# Fitting a nanobody to RaiA, swap by swap

How does a binder grip a surface that is both oily and charged? This site on the ribosome-associated translation inhibitor RaiA, from the Parcubacteria group, mixes leucine, isoleucine and aromatic side chains with glutamates and lysines. A nanobody must cover the former without stranding the latter away from water. All structures and outcomes here are computed predictions, not measurements.

The target sequence: MNINIKATNIELTPQIKDYVNEKISCLDRYFNNIIEARVEIGVDSKHHQKGEIFFCEANIKVPGKILRIRKGAKKLLKAIDKTKDHGKVVLRRHKEKIQGRPSKENQKAEERMEEIENEE

The starting nanobody: QVQLQESGGGLVQAGGSLRLSCAASGRTSSIFAMGWFRKAPGKEREFVAAINLSNDRTYYADSVKGRFAFSRDNAKNTVYLQMNSLKPEDTAVYYCVATMLKIRRPGRPNWYHYWGQGTQVTVSS

Modelled complex:
């Protein structure tokens, strides 16, 4: 997929670009035909009492739909990680809708394989 | 993933010197900047110093300017903090920190993604 990155109230470094690309490209595992992901990362300054809150927003384009995810965290890398983790959930759910809902047994098998993959 | 290992802490008399070291390992190419924070008992974490690894630009807290100095060894992915004219109020656990972000707000702990385990510096009267 094509990944486009925008930064708000922070400056992109090659290091943070590489981190976003690495994390968001993992979403190809969960949906075969992702066209593009538009990712915005930055600092949201509206939380004045708690200091700065980092955010990551991904707009994932698939055939016929844009799937939108936005997560905040005290640290930027965590916001990116949470966005990737939720993107997995949203893409899996969308795949189920367009291919029909899998049986209960198939869902358990997928969960077991995902657990094994994450442990590696 | 990046691991940071501090060394060089210890006990020293007021007016003395110590040199802290921080060695980075793992995915060190993911580091844009490194620095030091410190935490004394009953106080919040305090920014000490930071360096941009791309151009060696340094930042110091006002409390340490003129007394503390950064240097680095590019071959070993190591930064050093030379601490001179130490005072009892410099007593703290010193943490090496690293980030993928450009340093715009060096005093903000949440801008640093990687933290070492810390090394104790104790300055006696």
């Amino acid at each position: 997929m094509n990944i486009n990155i925008k930064a708000t109230n922070i400056e992109l470094t090659p290091q943070i670009k590489d981190y976003v690309n690495e994390k968001i490209s993992c979403l190809d595992r969960y949906f075969n035909n992702i066209i593009e992901a538009r990712v915005e990362i930055g600092v949201d300054s509206k939380h004045h009492q708690k200091g700065e809150i980092f955010f990551c927003e991904a707009n994932i384009k698939v055939p016929g739909k844009i799937l939108r995810i936005r997560k905040g965290a005290k640290k930027l890398l965590k916001a990116i990680d949470k966005t990737k983790d939720h993107g997995k959930v949203v893409l899996r759910r969308h795949k189920e809708k367009i291919q029909g809902r899998p049986s209960k047994e198939n869902q358990k098998a997928e969960e077991r394989m995902e657990e094994i993959e994450n442990e590696e | 993933q990046v691991q940071l290992q501090e060394s060089g802490g210890g006990l020293v008399q007021a007016g003395g010197s110590l040199r802290l070291s921080c060695a980075a390992s793992g995915r060190t190419s993911s580091i844009f900047a490194m620095g030091w924070f410190r935490k004394a008992p009953g106080k919040e974490r305090e920014f000490v110093a930071a360096i941009n690894l791309s151009n060696d630009r340094t930042y110091y807290a006002d409390s340490v300017k003129g007394r503390f100095a950064f240097s680095r060894d590019n071959a070993k992915n190591t930064v050093y903090l030379q601490m001179n004219s130490l005072k009892p109020e410099d007593t703290a656990v010193y943490y090496c920190v690293a980030t993928m972000l450009k340093i715009r707000r060096p005093g903000r702990p949440n801008w640093y993604h990687y933290w070492g385990q810390g090394t104790q510096v104790t300055v006696s009267s």

Numbering is sequential along each chain, with no antibody scheme. Every swap is in the binder, and each design is compared with the baseline, the best so far.

## Met100 to Trp

Assume Met100 becomes Trp. Is binding predicted to drop? Yes, sharply. From CDR3, methionine nestles among target Gln15, Ile16, Tyr19 and Leu77, its backbone hydrogen-bonded to Thr13. The variant cannot be placed reliably, perhaps because a rigid indole is too bulky here.

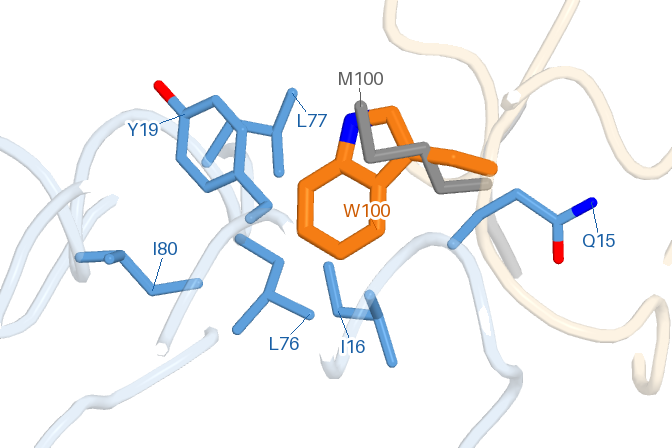
Met100 to Trp, overlaid on the earlier pose, with the old side chain gray, the new one orange, and target residues including Gln15, Tyr19 and Leu77 blue. These views use one predicted model apiece and draw its polar contacts as dashes; some don't hold up in repeat predictions, and the text doesn't count them.

## Ser29 to Asn, Phe32 to Met, Leu101 to Arg

Do these swaps raise predicted binding? They don't; they lower it greatly. Ser29's backbone bonds to target Gln15, Phe32 rests on target Thr13 and Gln15, and Leu101 meets target Phe54. No dependable pose survives. Charge at an oily contact is one suspect, though no swap is isolated.

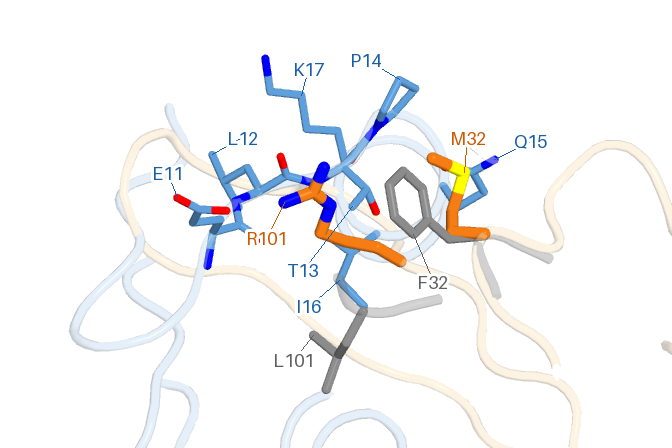
Leu101 to Arg and Phe32 to Met, overlaid on the earlier pose near target Glu11, Thr13 and Gln15.

## Asn110 to Thr

Is the Thr110 variant predicted to be the better binder? No, worse. Asparagine lies against target Lys74, whereas threonine finds no lasting partner and the binder sits differently. Its branched shape may suit this loop poorly.

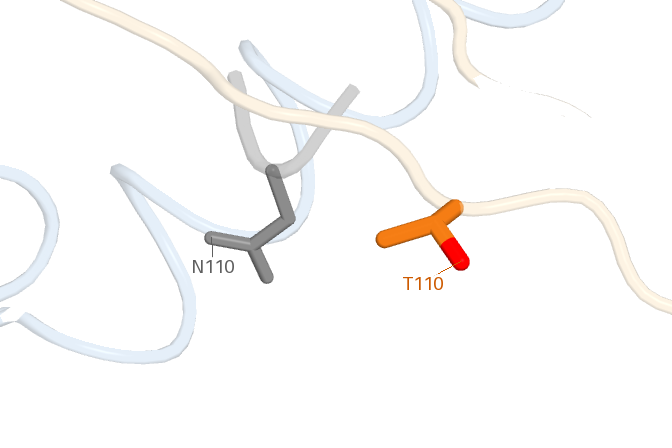
Asn110 to Thr, with the old binder overlaid on the new pose and no target residue close enough to draw.

## Asn55 to Asp

Is the binder expected to bind better with Asp55? Yes, better. Neither side chain at this CDR2 position holds a stable contact with the target, so the contacts leave the gain unexplained. Asp55 enters the baseline.

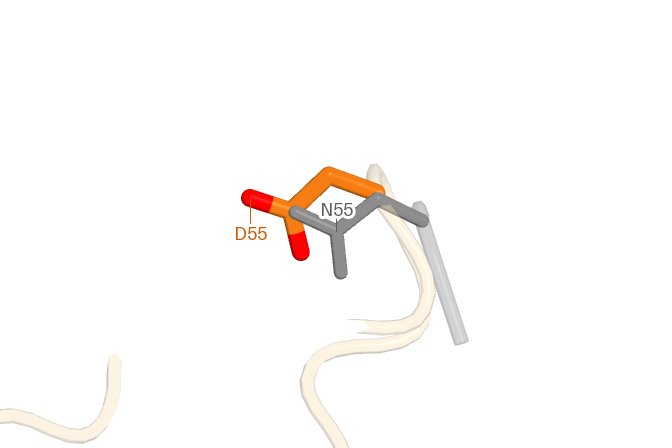
Asn55 to Asp, with no target residue close enough to draw.

## His113 to Asp

What's the predicted verdict on His113 to Asp? Indifferent: no real change. Both side chains lean on target Leu77, so the ring seems dispensable. Binder Leu101 also reaches target Leu76, but the baseline keeps histidine.

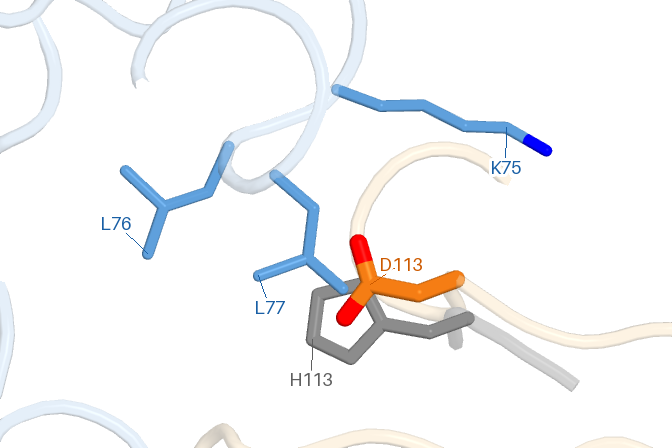
His113 to Asp beside target Lys75, Leu76 and Leu77.

## Ser30 to Tyr, Phe32 to Tyr, His113 to Asp

Assume all three go in together. Is binding predicted to drop? No, it's predicted to rise. In CDR1, Ser30 only grazes target Gln15, but Tyr30 lies along the helix at target Asp18 and Tyr19 and hydrogen-bonds to Glu22. Tyr32 preserves phenylalanine's contacts, and Asp113 adds a bond to the backbone of target Leu77.

Binder Met100 and Leu101 reach target Leu76, and binder Asn110 trades its side-on contact with target Lys74 for a bond to that residue's backbone. Binder Arg105 loses its salt bridge to target Glu52. Since Asp113 alone was neutral, the gain probably involves one or both tyrosines. All three swaps join the baseline.

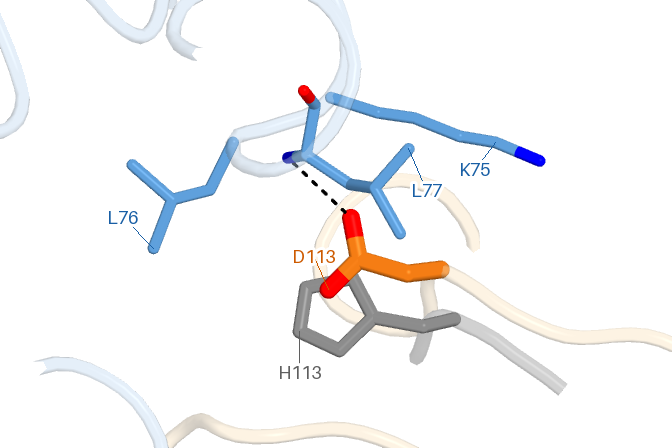
His113 to Asp in the three-swap design, beside target Lys75, Leu76 and Leu77.

## Ile31 to Gly, Tyr32 to Ser, Arg108 to Asp

Does this trio raise predicted binding? It doesn't; binding falls steeply. Gly31 loses the backbone bond to target Gln15, and Ser32 offers a hydrogen bond to Gln15 in place of the ring's broad contact. Asp108 forfeits the salt bridge to target Glu52, which may now repel it. Binder Tyr30 also releases target Tyr19 and Glu22. Any of the swaps could contribute.

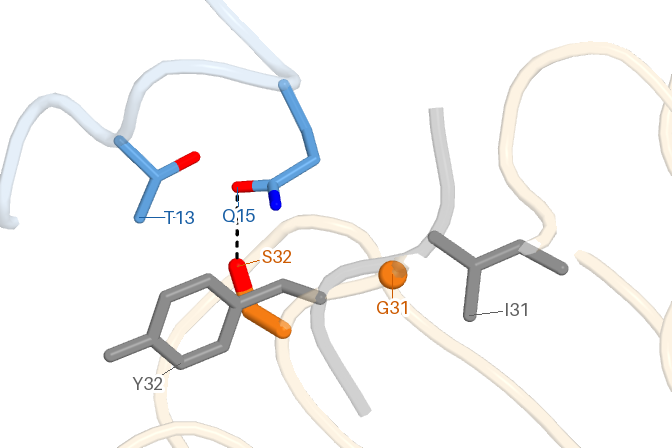
Tyr32 to Ser and Ile31 to Gly near target Thr13 and Gln15.

## Asn110 to His

Is the His110 variant predicted to be the better binder? No, worse. Asparagine's bond to the backbone of target Lys74 gives way to glancing contact with target Phe54, Lys74 and Lys75. Like threonine, histidine seems a poor substitute for the compact amide.

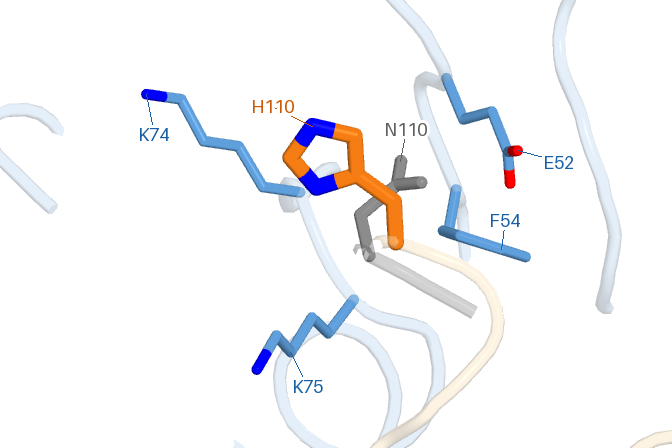
Asn110 to His among target Glu52, Phe54, Lys74 and Lys75.

## Leu101 to Ile, Asn110 to Ser, Asp113 to Asn

Is binding expected to improve with these swaps? No, it worsens. Ile101 keeps target Phe54 and Leu76 but misses Ile10. Ser110 and Asn113 lose the bonds to the target backbone at Lys74 and Leu77, respectively. Binder Arg104 gains a salt bridge to target Glu11, evidently without compensating. This design cannot tell us which swap is costly.

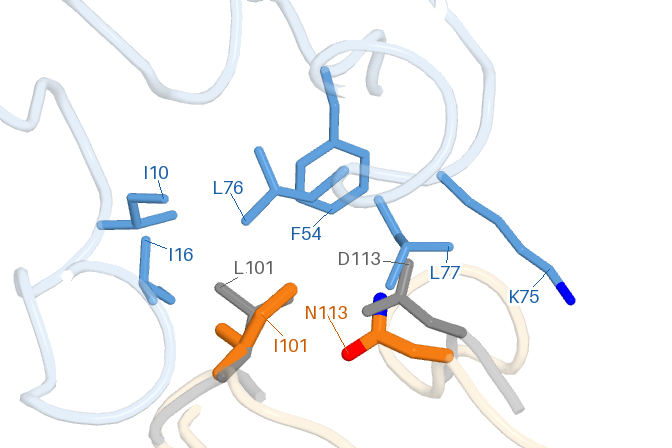
Leu101 to Ile and Asp113 to Asn near target Ile10, Phe54, Leu76 and Leu77.

## Asp113 to Phe

What's the predicted verdict on Asp113 to Phe? Unfavorable: much weaker binding, with no trustworthy pose. An oily ring might seem suited to target Leu77, but it cannot replace aspartate's hydrogen bond and may crowd the site.

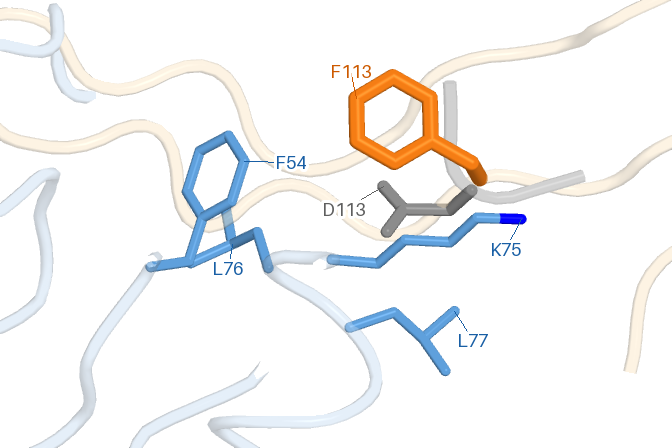
Asp113 to Phe, overlaid on the earlier pose near target Phe54, Lys75 and Leu77.

## Tyr32 to Leu

Assume Tyr32 becomes Leu. Is binding predicted to drop? Yes, by a wide margin. Leucine still meets target Thr13 and Gln15, but the backbone bonds from binder Ile31 and Met100 to that stretch disappear, as does Met100's contact with target Leu76. A flat ring may brace both binder loops.

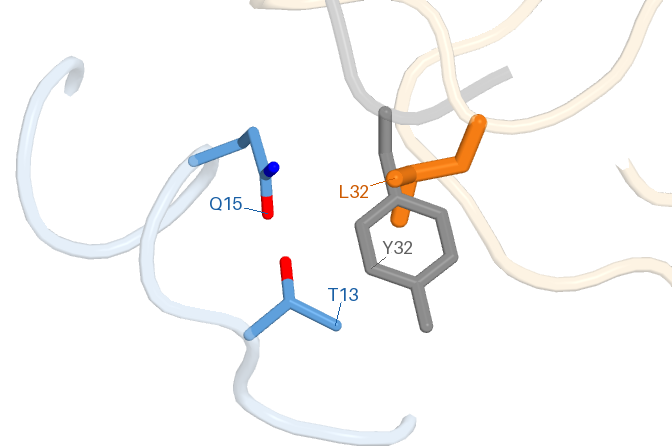
Tyr32 to Leu against target Thr13 and Gln15.

## Asp113 to Pro

Does Pro113 raise predicted binding? It doesn't; it lowers it severely. Proline touches target Leu77 without bonding to its backbone, and binder Met100 leaves target Leu76. Histidine managed without that bond, so proline's rigidity probably adds to the cost.

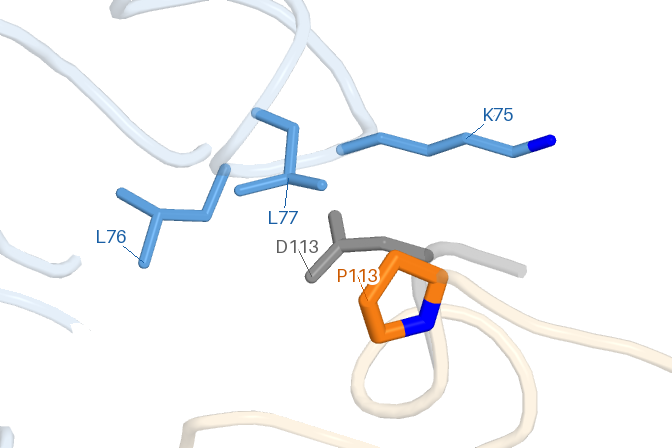
Asp113 to Pro beside target Lys75, Leu76 and Leu77.

## Ile31 to Leu, Asn110 to Tyr, Tyr114 to Lys

Is this variant predicted to be the better binder? No, far worse. In the baseline, these positions engage target Gln15, Lys74 and Leu77, respectively. With all three altered, the pose is too uncertain to show which matters.

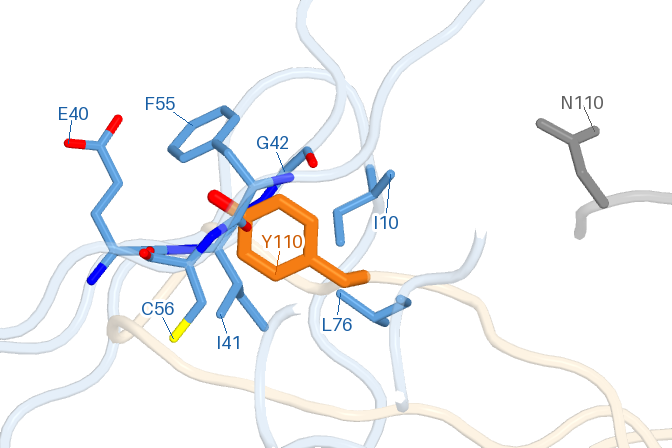
Asn110 to Tyr, overlaid on the earlier pose near target Ile10, Phe55 and Leu76.

## Leu101 to Ile

Is the binder expected to bind better with Ile101 alone? Yes, better. Both isomers contact target Ile10, Phe54 and Leu76, and binder Asn110 even loses its bond to target Lys74, so the contacts don't explain the gain. Isoleucine's branching may fit the oily patch more closely. Its earlier setback probably involved the accompanying swaps, and Ile101 joins the baseline.

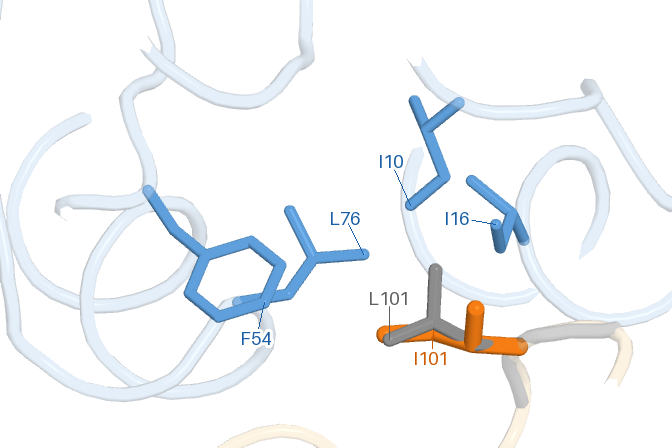
Leu101 to Ile among target Ile10, Ile16, Phe54 and Leu76.

## Ser29 to Asp, Tyr32 to His, Asp113 to Glu

What's the predicted verdict on this combination? Unfavorable: weaker binding, in a shifted pose. Asp29, like serine, merely brushes target Gln15, while His32 leaves target Thr13 and Gln15 and skims Glu11. The longer Glu113 meets target Phe54 and Lys75 and bonds to the backbone of Leu76 instead of Leu77. Binder Arg27 and Tyr30 both lose target Glu22. Blame cannot be assigned to one swap.

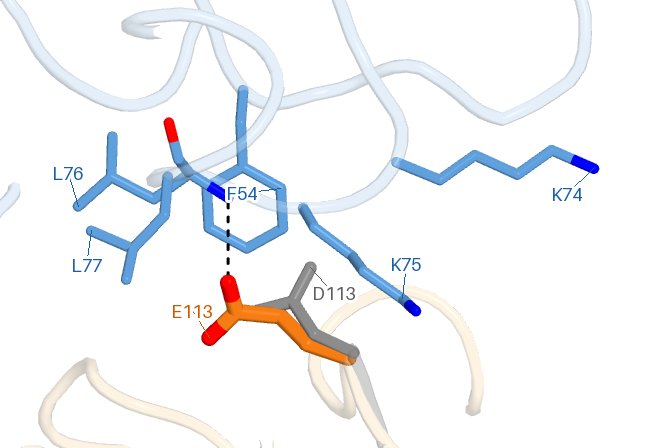
Asp113 to Glu near target Phe54, Lys75 and Leu76, with the old binder overlaid on the new pose.

## Ser29 to Lys

Assume Ser29 becomes Lys. Is binding predicted to drop? No, it's predicted to stay level. Lysine trades a faint touch on target Gln15 for a salt bridge to Glu22, and binder Asn110 regains its bond to target Lys74. Binder Arg27 and Tyr30 already engage that glutamate, so another partner may add little. The baseline keeps serine.

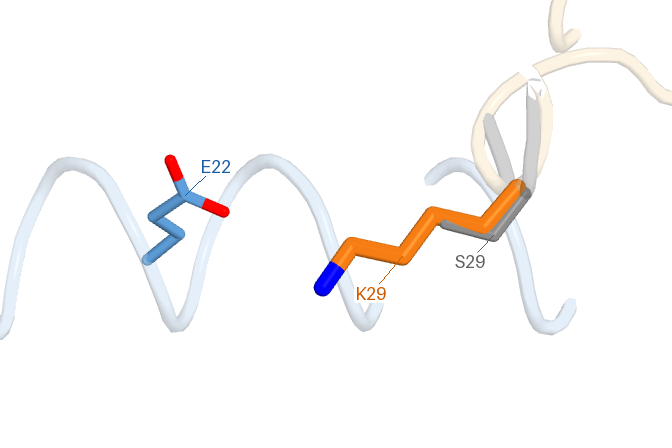
Ser29 to Lys beside target Glu22.

## Tyr32 to Lys

Does Lys32 raise predicted binding? It doesn't; binding plunges, and no credible pose emerges. A flexible, charged chain presumably cannot reproduce the ring's fit against target Thr13 and Gln15.

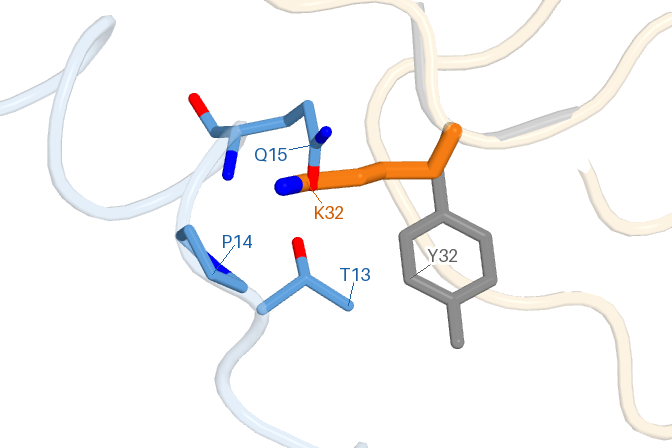
Tyr32 to Lys, overlaid on the earlier pose near target Thr13, Pro14 and Gln15.

## Tyr30 to Phe, Ile31 to Thr, Tyr32 to Arg

Is this variant predicted to be the better binder? No, much worse, and its placement is unreliable. Phe30 lacks the hydroxyl for target Glu22, Thr31 changes a residue only lightly touching target Gln15, and Arg32 removes the ring beside target Thr13. That last change echoes the lysine result, but is not isolated.

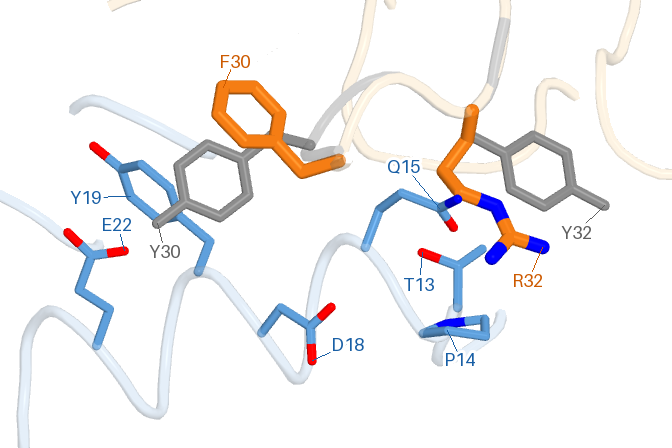
Tyr30 to Phe and Tyr32 to Arg, overlaid on the earlier pose near target Thr13, Gln15, Tyr19 and Glu22.

## What this target wants

The best design carries Ser30 to Tyr, Phe32 to Tyr, Asn55 to Asp, Leu101 to Ile and His113 to Asp. It is predicted to bind far better than the start, with a confidently modelled interface.

Its sequence: QVQLQESGGGLVQAGGSLRLSCAASGRTSYIYAMGWFRKAPGKEREFVAAINLSDDRTYYADSVKGRFAFSRDNAKNTVYLQMNSLKPEDTAVYYCVATMIKIRRPGRPNWYDYWGQGTQVTVSS

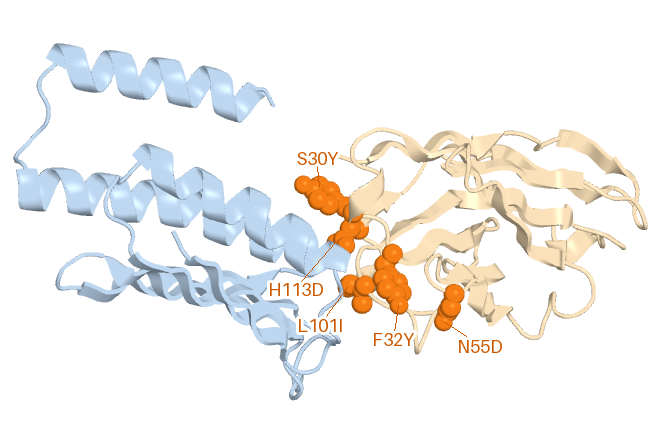
The final complex, with the target pale blue, the binder pale orange, and side chains that differ from the start as orange spheres.

The predictions favor a hydrophobic center in CDR3. Flexible Met100 fits among target Ile16, Tyr19, Leu76 and Leu77, and branched Ile101 covers target Ile10, Phe54 and Leu76. Trp111, never varied, also lies on target Ile10 and Phe54. In CDR1 they favor a phenylalanine or tyrosine ring at 32, with Tyr30 reaching target Glu22 in the best design.

Around that center, binder Arg27, Lys102 and Arg108 pair with target Glu22, Glu11 and Glu52, respectively. Small, polar Asp113 meets the backbone of target Leu77, asparagine fares best at 110, and Asp55 helps for reasons unseen.

The predictions argue against tryptophan at 100, leucine or lysine at 32, threonine or histidine at 110, and phenylalanine or proline at 113. They also suggest that an extra salt bridge at the rim counts for less than keeping the loops snugly seated.